The starting design is an antibody Fv modelled against the bacterial septation protein SpoVG.

Target sequence: MRPKAKKQQQNQERKEVSKMFEVSRIHRIEGNDTLKAFVDIKVADCVLIKGLRVMATKDDTLFVAMPSQKAEDGKYYPTVKPLSKEANQELQDAVLAAYNE

Starting design: VH: QVQLVQSGAEVKKPGSSVKVSCKASGGTLRDHIIHWVRQAPGQGLEWMGEINTDNGHTDYNQRFKGRVTITADESTSTAYMELSSLRSEDTAVYYCARLYLDPSAQYLDIWGQGTLVTVSS VL: DIVMTQTPLSLSVTPGQPASISCRSSQSHLDSNGDPYHHWYLQKPGQSPQLLIYEDFNLASGVPDRFSGSGSGTDFTLKISRVEAEDVGVYYCMQELPGFTTFGQGTKLEIK

A model of the two together, with the target as the first chain:
């Protein structure tokens, strides 16, 4: 049993090191049809990104919106941008999994 | 379902101006950005400019700055593009397109049917 | 003065074969006022343009997953894993930055 416990600790440490995105805070919003939560995430256990949002579409599908700034033209320009479809999916999955707990 | 319906084809003389309309049907232009894009015969798409219907902010392609004016009338759900000092090179199909806009995504999701403007002497 | 250059300008593809279209921006990303987004549009013969891919890699609603987008910096690629007859038309990349928008010159796709 001690050899298995040591193996489990090593696996958990590898999981923690290999996590790209980890939710550090969720602030849930009640009574809003569109905005469901504000979320802060840690990236590679090195950078904290604040102000991600869990949003709902009109069809009640949940997604994660990046922090952004609204410009004078009325458009939103993100200050955080996943650099690939795979990175975006991993971020979406990590945040939404934590939100749905 | 929202559609963008544009005014009909026009024939113009050089030096005159044209004003093309773009009306939202089955919806509104409120809270949207409207782009204008043209396509000369056998050529590609050329962005002309845009308007935010909420705050009136406009941006223009510098190739057209001074000749293009984009406006919107929220009460009629209609956007307009006026091109002045027309030349034969301005012969094109003129499209309006709606930018889908929210904090998570921006893209042109609905295009009008196009308006042919012919400039000939 | 930013130019989007598409390569190739014309493609003739046997049905079922892959196709790849490249787009390059003349804008240095280090000199821009923001990080650009790239979109891909298809204009089928006689139709208005329609969205294929928005914000680099997201498929528009109803677009089959044989279409994919990728890229970073100034270089962007649209891929079709298996070309079908309904894919004929002219493909445009589009770059969106604060204060200006620009299209590539287009790539005509034909069936061999």
């Amino acid at each position: 049993m001690r050899p298995k416990a040591k193996k489990q600790q090593q696996n958990q440490e590898r999981k923690e090191v290999s996590k790209m995105f980890e939710v550090s805070r969720i602030h849930r919003i009640e009574g809003n049809d569109t905005l469901k939560a504000f979320v802060d995430i840690k990236v590679a256990d090195c950078v904290l990104i604040k102000g991600l949002r869990v949003m709902a579409t009109k069809d009640d599908t949940l997604f994660v919106a990046m922090p952004s700034q609204k410009a004078e033209d009325g458009k939103y320009y993100p200050t955080v941008k996943p650099l690939s479809k795979e990175a975006n999916q991993e971020l979406q999955d990590a945040v939404l999994a934590a939100y749905n707990e | 379902q929202v559609q963008l319906v544009q005014s009909g084809a026009e024939v113009k003389k050089p030096g005159s101006s044209v004003k093309v309309s773009c009306k939202a049907s089955g919806g509104t232009l409120r809270d949207h950005i409207i782009h204008w894009v043209r396509q000369a015969p056998g050529q590609g798409l050329e962005w002309m400019g845009e308007i935010n219907t909420d705050n009136g902010h406009t941006d223009y392609n510098q190739r057209f700055k001074g000749r293009v004016t984009i406006t919107a009338d929220e009460s009629t759900s209609t956007a307009y593009m006026e091109l002045s000092s027309l030349r034969s090179e301005d012969t094109a199909v003129y499209y309006c397109a709606r930018l889908y806009l929210d904090p998570s995504a921006q893209y042109l999701d609905i295009w009008g049917q196009g308006t042919l403007v012919t400039v000939s002497s | 003065d930013i130019v989007m250059t598409q390569t190739p300008l014309s493609l003739s593809v046997t049905p079922g074969q892959p196709a790849s279209i490249s787009c390059r921006s003349s804008q240095s990303h280090l000199d821009s006022n923001g990080d650009p987004y790239h979109h891909w549009y298809l204009q089928k013969p006689g139709q208005s343009p329609q969205l294929l891919i928005y914000e680099d890699f997201n498929l528009a609603s109803g677009v089959p997953d044989r279409f994919s987008g990728s890229g970073s910096g100034t270089d962007f690629t649209l891929k079709i894993s298996r070309v079908e007859a309904e894919d004929v038309g002219v493909y445009y990349c589009m770059q969106e930055l604060p204060g200006f928008t620009t299209f590539g010159q287009g790539t005509k796709l034909e069936i061999k």

H: and L: mark the binder's heavy and light chains, and unprefixed residues belong to the target. Numbering is sequential along each chain. All structures and outcomes here come from computational prediction of the interface, not from measurement.

The design sits over the target's G74–Y77 strand. H:I33, H:L99, H:L101 and H:Q106 surround K75, which forms salt bridges with H:E50 and L:E96. CDR-H2 meets the acidic E72–D73 loop, and H:S104 reaches F63. L:D35 and L:D56 pair with K81, while L:F57 rests against S84, K85 and N88. This is the first baseline, and a variant that outscores the baseline takes its place.

## Trial 1: H:L101N

H:L101N replaces a CDR-H3 leucine lying against K75. Predicted affinity is essentially unchanged, and the baseline stays. The asparagine contacts Y76 and hydrogen-bonds to the G74 and Y76 backbone, which may just offset the lost nonpolar contact.

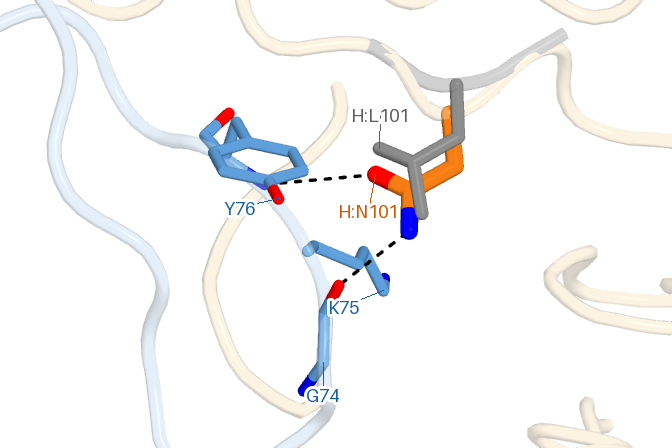
H:L101N near G74, K75 and Y76, with the old binder laid onto the new pose, the old side chain gray, the new one orange and target residues blue. Dashes in these pictures mark polar contacts in a single prediction; a bond that most other predictions lack is treated as absent in the text.

## Trial 2: Both chains

H:N52K, H:L101W, L:D35Q and L:P36Q are combined. H:N52 bonds to the D73 backbone, H:L101 touches K75, and both light-chain residues engage K81. Computed binding goes down. The variant cannot be placed reliably, so contacts offer no explanation.

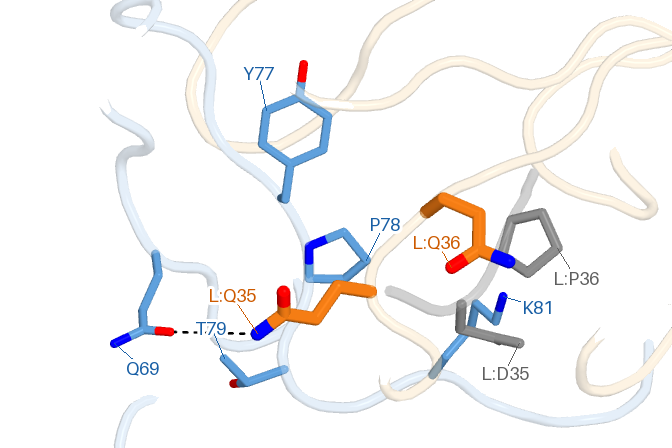
L:D35Q and L:P36Q with target residues Y77, P78 and K81.

## Trial 3: CDR-H3 and CDR-L2

H:S104F enlarges the serine beside F63, and L:F57H changes the ring against S84, K85 and N88. The pair scores below the baseline. With no dependable model of the complex, neither replacement can be singled out.

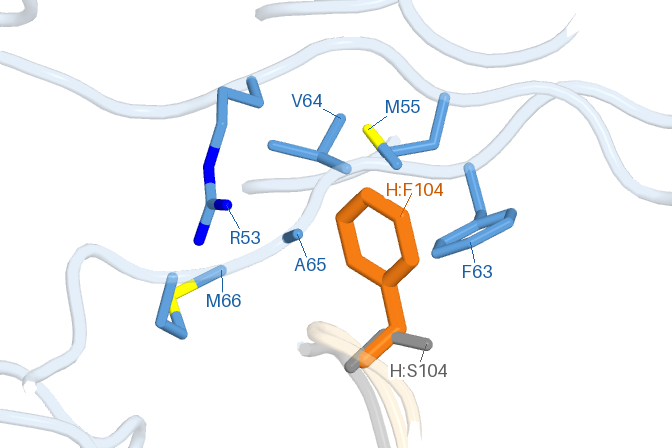
H:S104F near M55, F63 and A65, with the variant laid onto the earlier design's pose.

## Trial 4: L:Y37N

L:Y37N replaces a CDR-L1 tyrosine resting on P78. Predicted affinity rises, and the variant becomes the baseline. The asparagine hydrogen-bonds to the Y76 backbone. The backbones of L:D35 and L:L97 also gain bonds to P78 and Y77, respectively, and H:L101 reaches G74. A smaller polar side chain probably lets the loops settle closer to the strand.

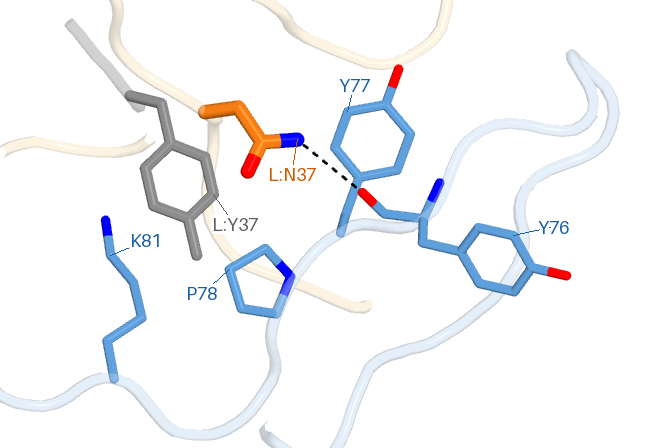
L:Y37N with target residues Y76, Y77, P78 and K81.

## Trial 5: L:F57W

L:F57W enlarges the CDR-L2 ring that meets S84 and the helical residues K85 and N88. The replacement is computed to be favorable and is carried forward. Tryptophan keeps those contacts and adds P82. Its broader face likely covers more of this loop-to-helix junction, outweighing the lost contact between H:L101 and G74.

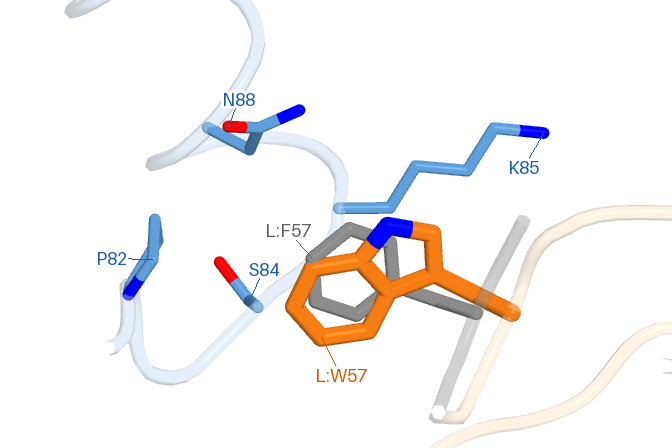
L:F57W beside P82, S84, K85 and N88.

## Trial 6: H:D59N

H:D59N neutralizes a CDR-H2 aspartate close to the similarly charged D73. Computed binding holds about level, and the replacement is not kept. The asparagine only grazes D73, the L:G99 backbone gains a bond to D73, and H:H57 loses E72. The repulsion may be mild, or these shifts may cancel.

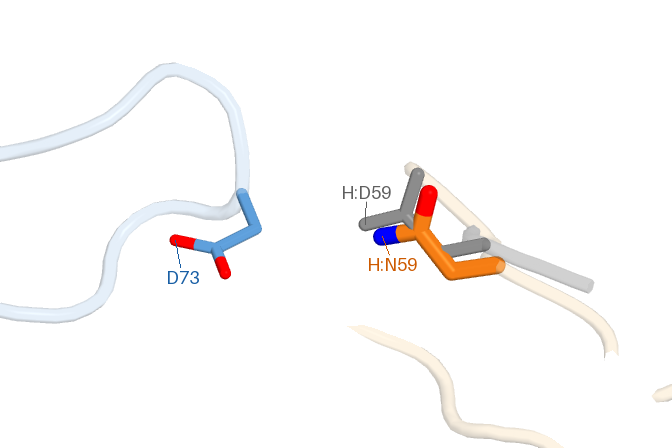
H:D59N next to the target's D73.

## Trial 7: Around the strand

This trial combines H:H57R, H:Q106F, L:E96D and L:P98V. H:H57 touches E72 and D73, H:Q106 lies against K75 and bonds to the Y76 backbone, L:E96 pairs with K75, and L:P98 meets A71 and Y77. Predicted affinity falls sharply. No trustworthy pose emerges, so losing the glutamine's hydrogen bond and shortening the acid's reach to K75 are only possible causes.

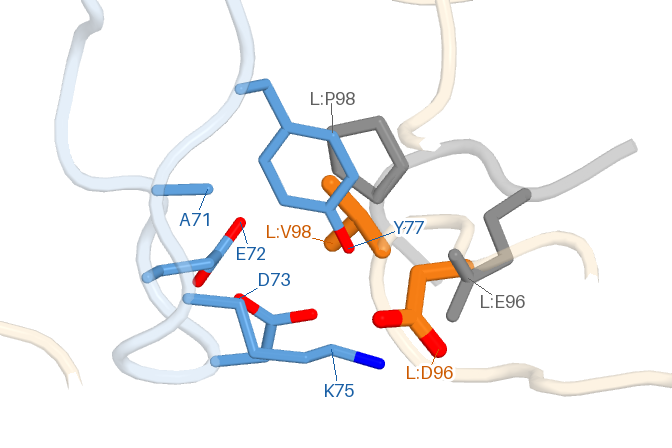
L:P98V and L:E96D with A71, K75 and Y77.

## Trial 8: CDR-H1 and CDR-L2

H:R30N changes a residue with no lasting target contact, while L:W57F reverts the tryptophan covering P82, S84, K85 and N88. The variant scores below the baseline. H:N30 likewise stays unengaged, and the phenylalanine loses P82, although H:L101 regains G74. This mirrors trial 5, making the smaller ring the likelier cause.

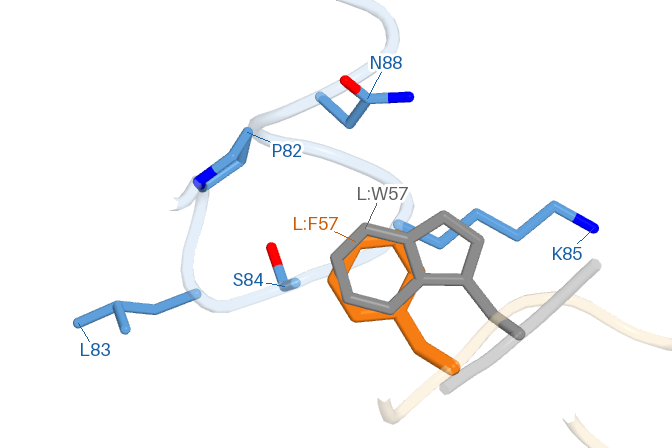
L:W57F beside P82, S84, K85 and N88.

## Trial 9: CDR-H3 and CDR-L1

H:P103V replaces a proline against Y76, and L:D35K reverses the charge of a residue that touches K81 and shares a backbone bond with P78. Together they are computed to be unfavorable. The valine keeps Y76 and adds M55, while the lysine's backbone bonds to K81 instead of P78. That lost bond, or positive charge near K81, could be responsible.

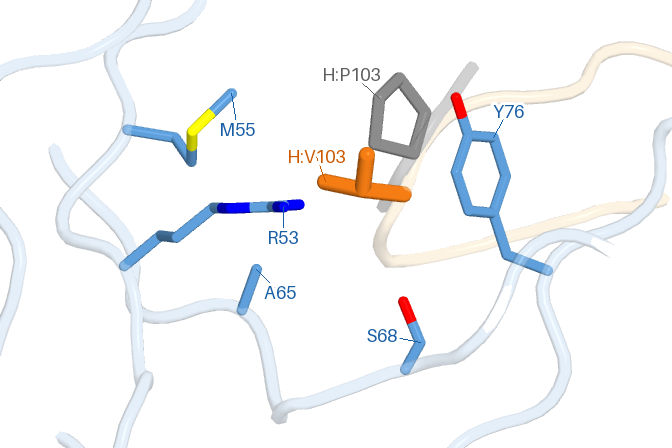
H:P103V with R53, M55 and Y76.

## Trial 10: H:H57E

H:H57E replaces the CDR-H2 histidine lying across E72 and D73. Computed binding goes down. The glutamate makes only a glancing contact with E72, and H:N52 loses its bond to the D73 backbone, though L:G99 gains one to D73. The acidic loop probably repels the added negative charge.

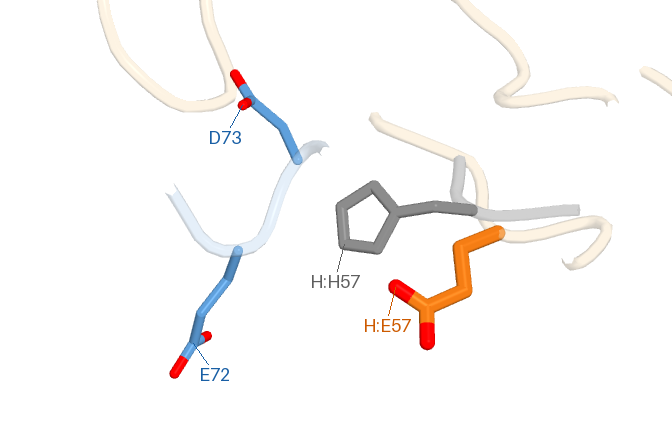
H:H57E beside E72 and D73.

## Trial 11: First and second CDRs

The replacements are H:H35R, H:N52S, L:G34T and L:D56A. H:H35 brushes K75, H:N52 bonds to the D73 backbone, L:G34 skims Y77–T79, and L:D56 pairs with K81. Predicted affinity falls. The arginine puts positive charge beside K75, the serine loses the D73 bond, and the alanine gives up the salt bridge. Bonds to the Y76 and P78 backbone also disappear. These costs apparently outweigh gains that include L:T34 against Y77 and an H:D54 salt bridge with K70.

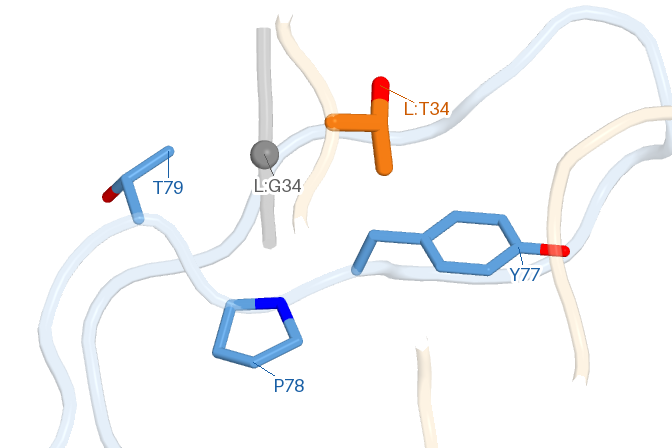
L:G34T near Y77, P78 and T79.

## Trial 12: CDR-H3 and the light chain

H:P103Y, H:Q106Y and L:N37Y alter residues that engage Y76, and L:E96L removes an acid paired with K75. The combination scores below the baseline. H:Y103 meets M55 and F63, H:Y106 retains the glutamine's contacts, and H:S104 loses F63. L:Y37 trades the Y76 bond for contact with P78 and K81, and L:L96 cannot form the salt bridge. The lost light-chain polar contacts are a plausible cause, though none is isolated.

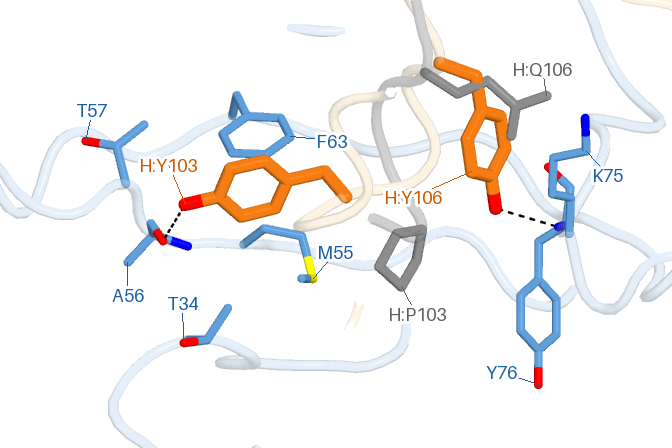
H:P103Y and H:Q106Y with M55, F63, K75 and Y76.

## Trial 13: CDR-L1 and CDR-L3

L:N33D and L:G34V change residues that lightly touch Y77, while L:N37Y and L:E96P replace partners of the Y76 backbone and K75, respectively. The set is computed to be unfavorable. L:V34 settles against Y77 and the H:P103 backbone bonds to R53, but L:D33 finds no stable partner. As in trial 12, the light chain loses its K75 salt bridge and its bonds to Y76 and P78, suggesting a shared cause.

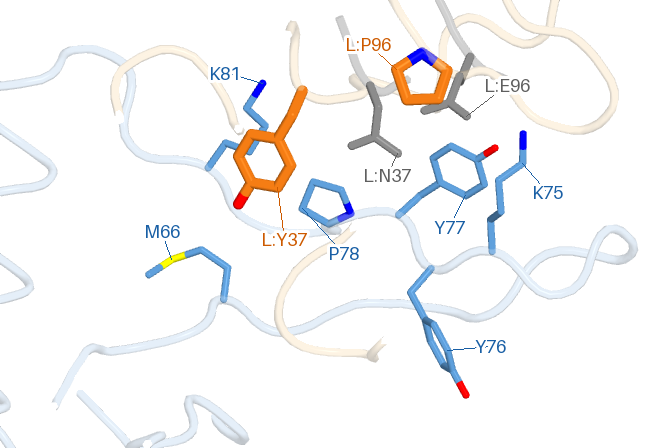
L:N37Y and L:E96P with K75, Y76, P78 and K81.

## Trial 14: CDR-H3 and CDR-L1

H:L101N and H:P103T replace residues against K75 and Y76, respectively. L:G34V and L:P36F change residues that just reach Y77–T79 and K81. Computed binding goes up, and all four enter the baseline.

H:N101 bonds to the G74 and Y76 backbone. H:T103 keeps Y76, bonds to R53 through its side chain, and engages R53 and S68 through its backbone. The L:F36 backbone bonds to K81, L:N37 switches from Y76 to K81, and L:D35 releases P78. L:V34 has no consistent contact. Since H:L101N alone is about neutral, the gain seems to need one or more of its companions, plausibly the threonine.

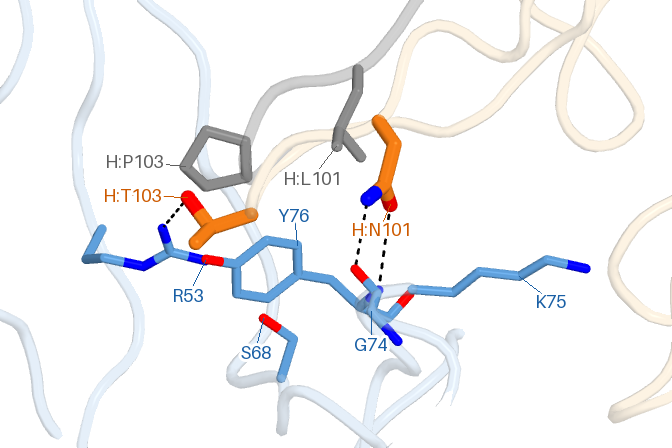
H:P103T and H:L101N with R53, S68, G74 and Y76.

## Trial 15: CDR-H2 and CDR-H3

H:T58I changes a residue without a regular target partner, and H:S104T adds a methyl group to the serine against F63. The pair scores above the baseline and is kept. H:I58 remains unengaged, whereas H:T104 contacts M55, F63 and A65. A fuller fit to this hydrophobic strand surface is the likely reason, although the replacements are not tested separately.

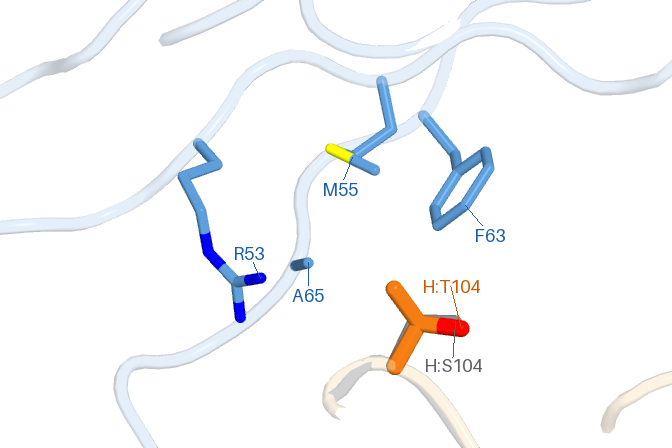
H:S104T with R53, M55, F63 and A65.

## The resulting design

The trial 15 variant is the best overall, carrying H:T58I, H:L101N, H:P103T, H:S104T, L:G34V, L:P36F, L:Y37N and L:F57W. It scores far above the starting design, and its interface is predicted with moderate confidence.

Final sequence: VH: QVQLVQSGAEVKKPGSSVKVSCKASGGTLRDHIIHWVRQAPGQGLEWMGEINTDNGHIDYNQRFKGRVTITADESTSTAYMELSSLRSEDTAVYYCARLYNDTTAQYLDIWGQGTLVTVSS VL: DIVMTQTPLSLSVTPGQPASISCRSSQSHLDSNVDFNHHWYLQKPGQSPQLLIYEDWNLASGVPDRFSGSGSGTDFTLKISRVEAEDVGVYYCMQELPGFTTFGQGTKLEIK

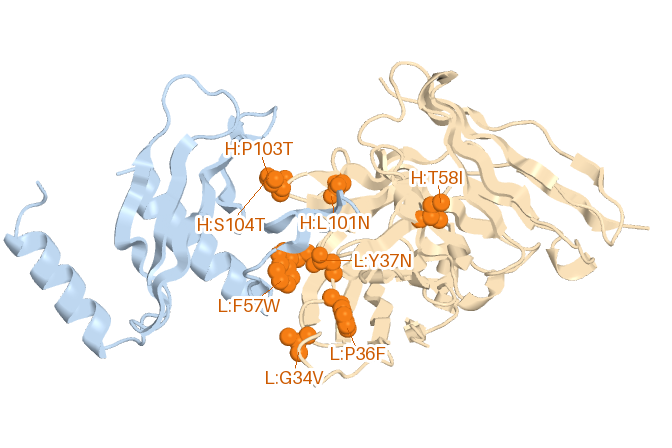
The whole final complex, with the target pale blue, the binder pale orange and side chains that differ from the start as orange spheres.

The predictions favor acids facing the target's lysines: H:E50 and L:E96 at K75, and L:D56 at K81. They favor amides along the E72–Y76 backbone, supplied by H:N52, H:N55, H:N101 and H:Q106, and asparagine over tyrosine at L:37. A broad aromatic ring at L:57 suits the start of the helix. Threonine appears to suit H:103, beside R53, and H:104, on M55, F63 and A65, although only L:Y37N and L:F57W show gains in isolation.

The predictions disfavor glutamate at H:57, beside the acidic loop. Combined replacements argue, less directly, against placing positive charge near K75 or K81, removing the acids paired with them, or shrinking the ring at L:57.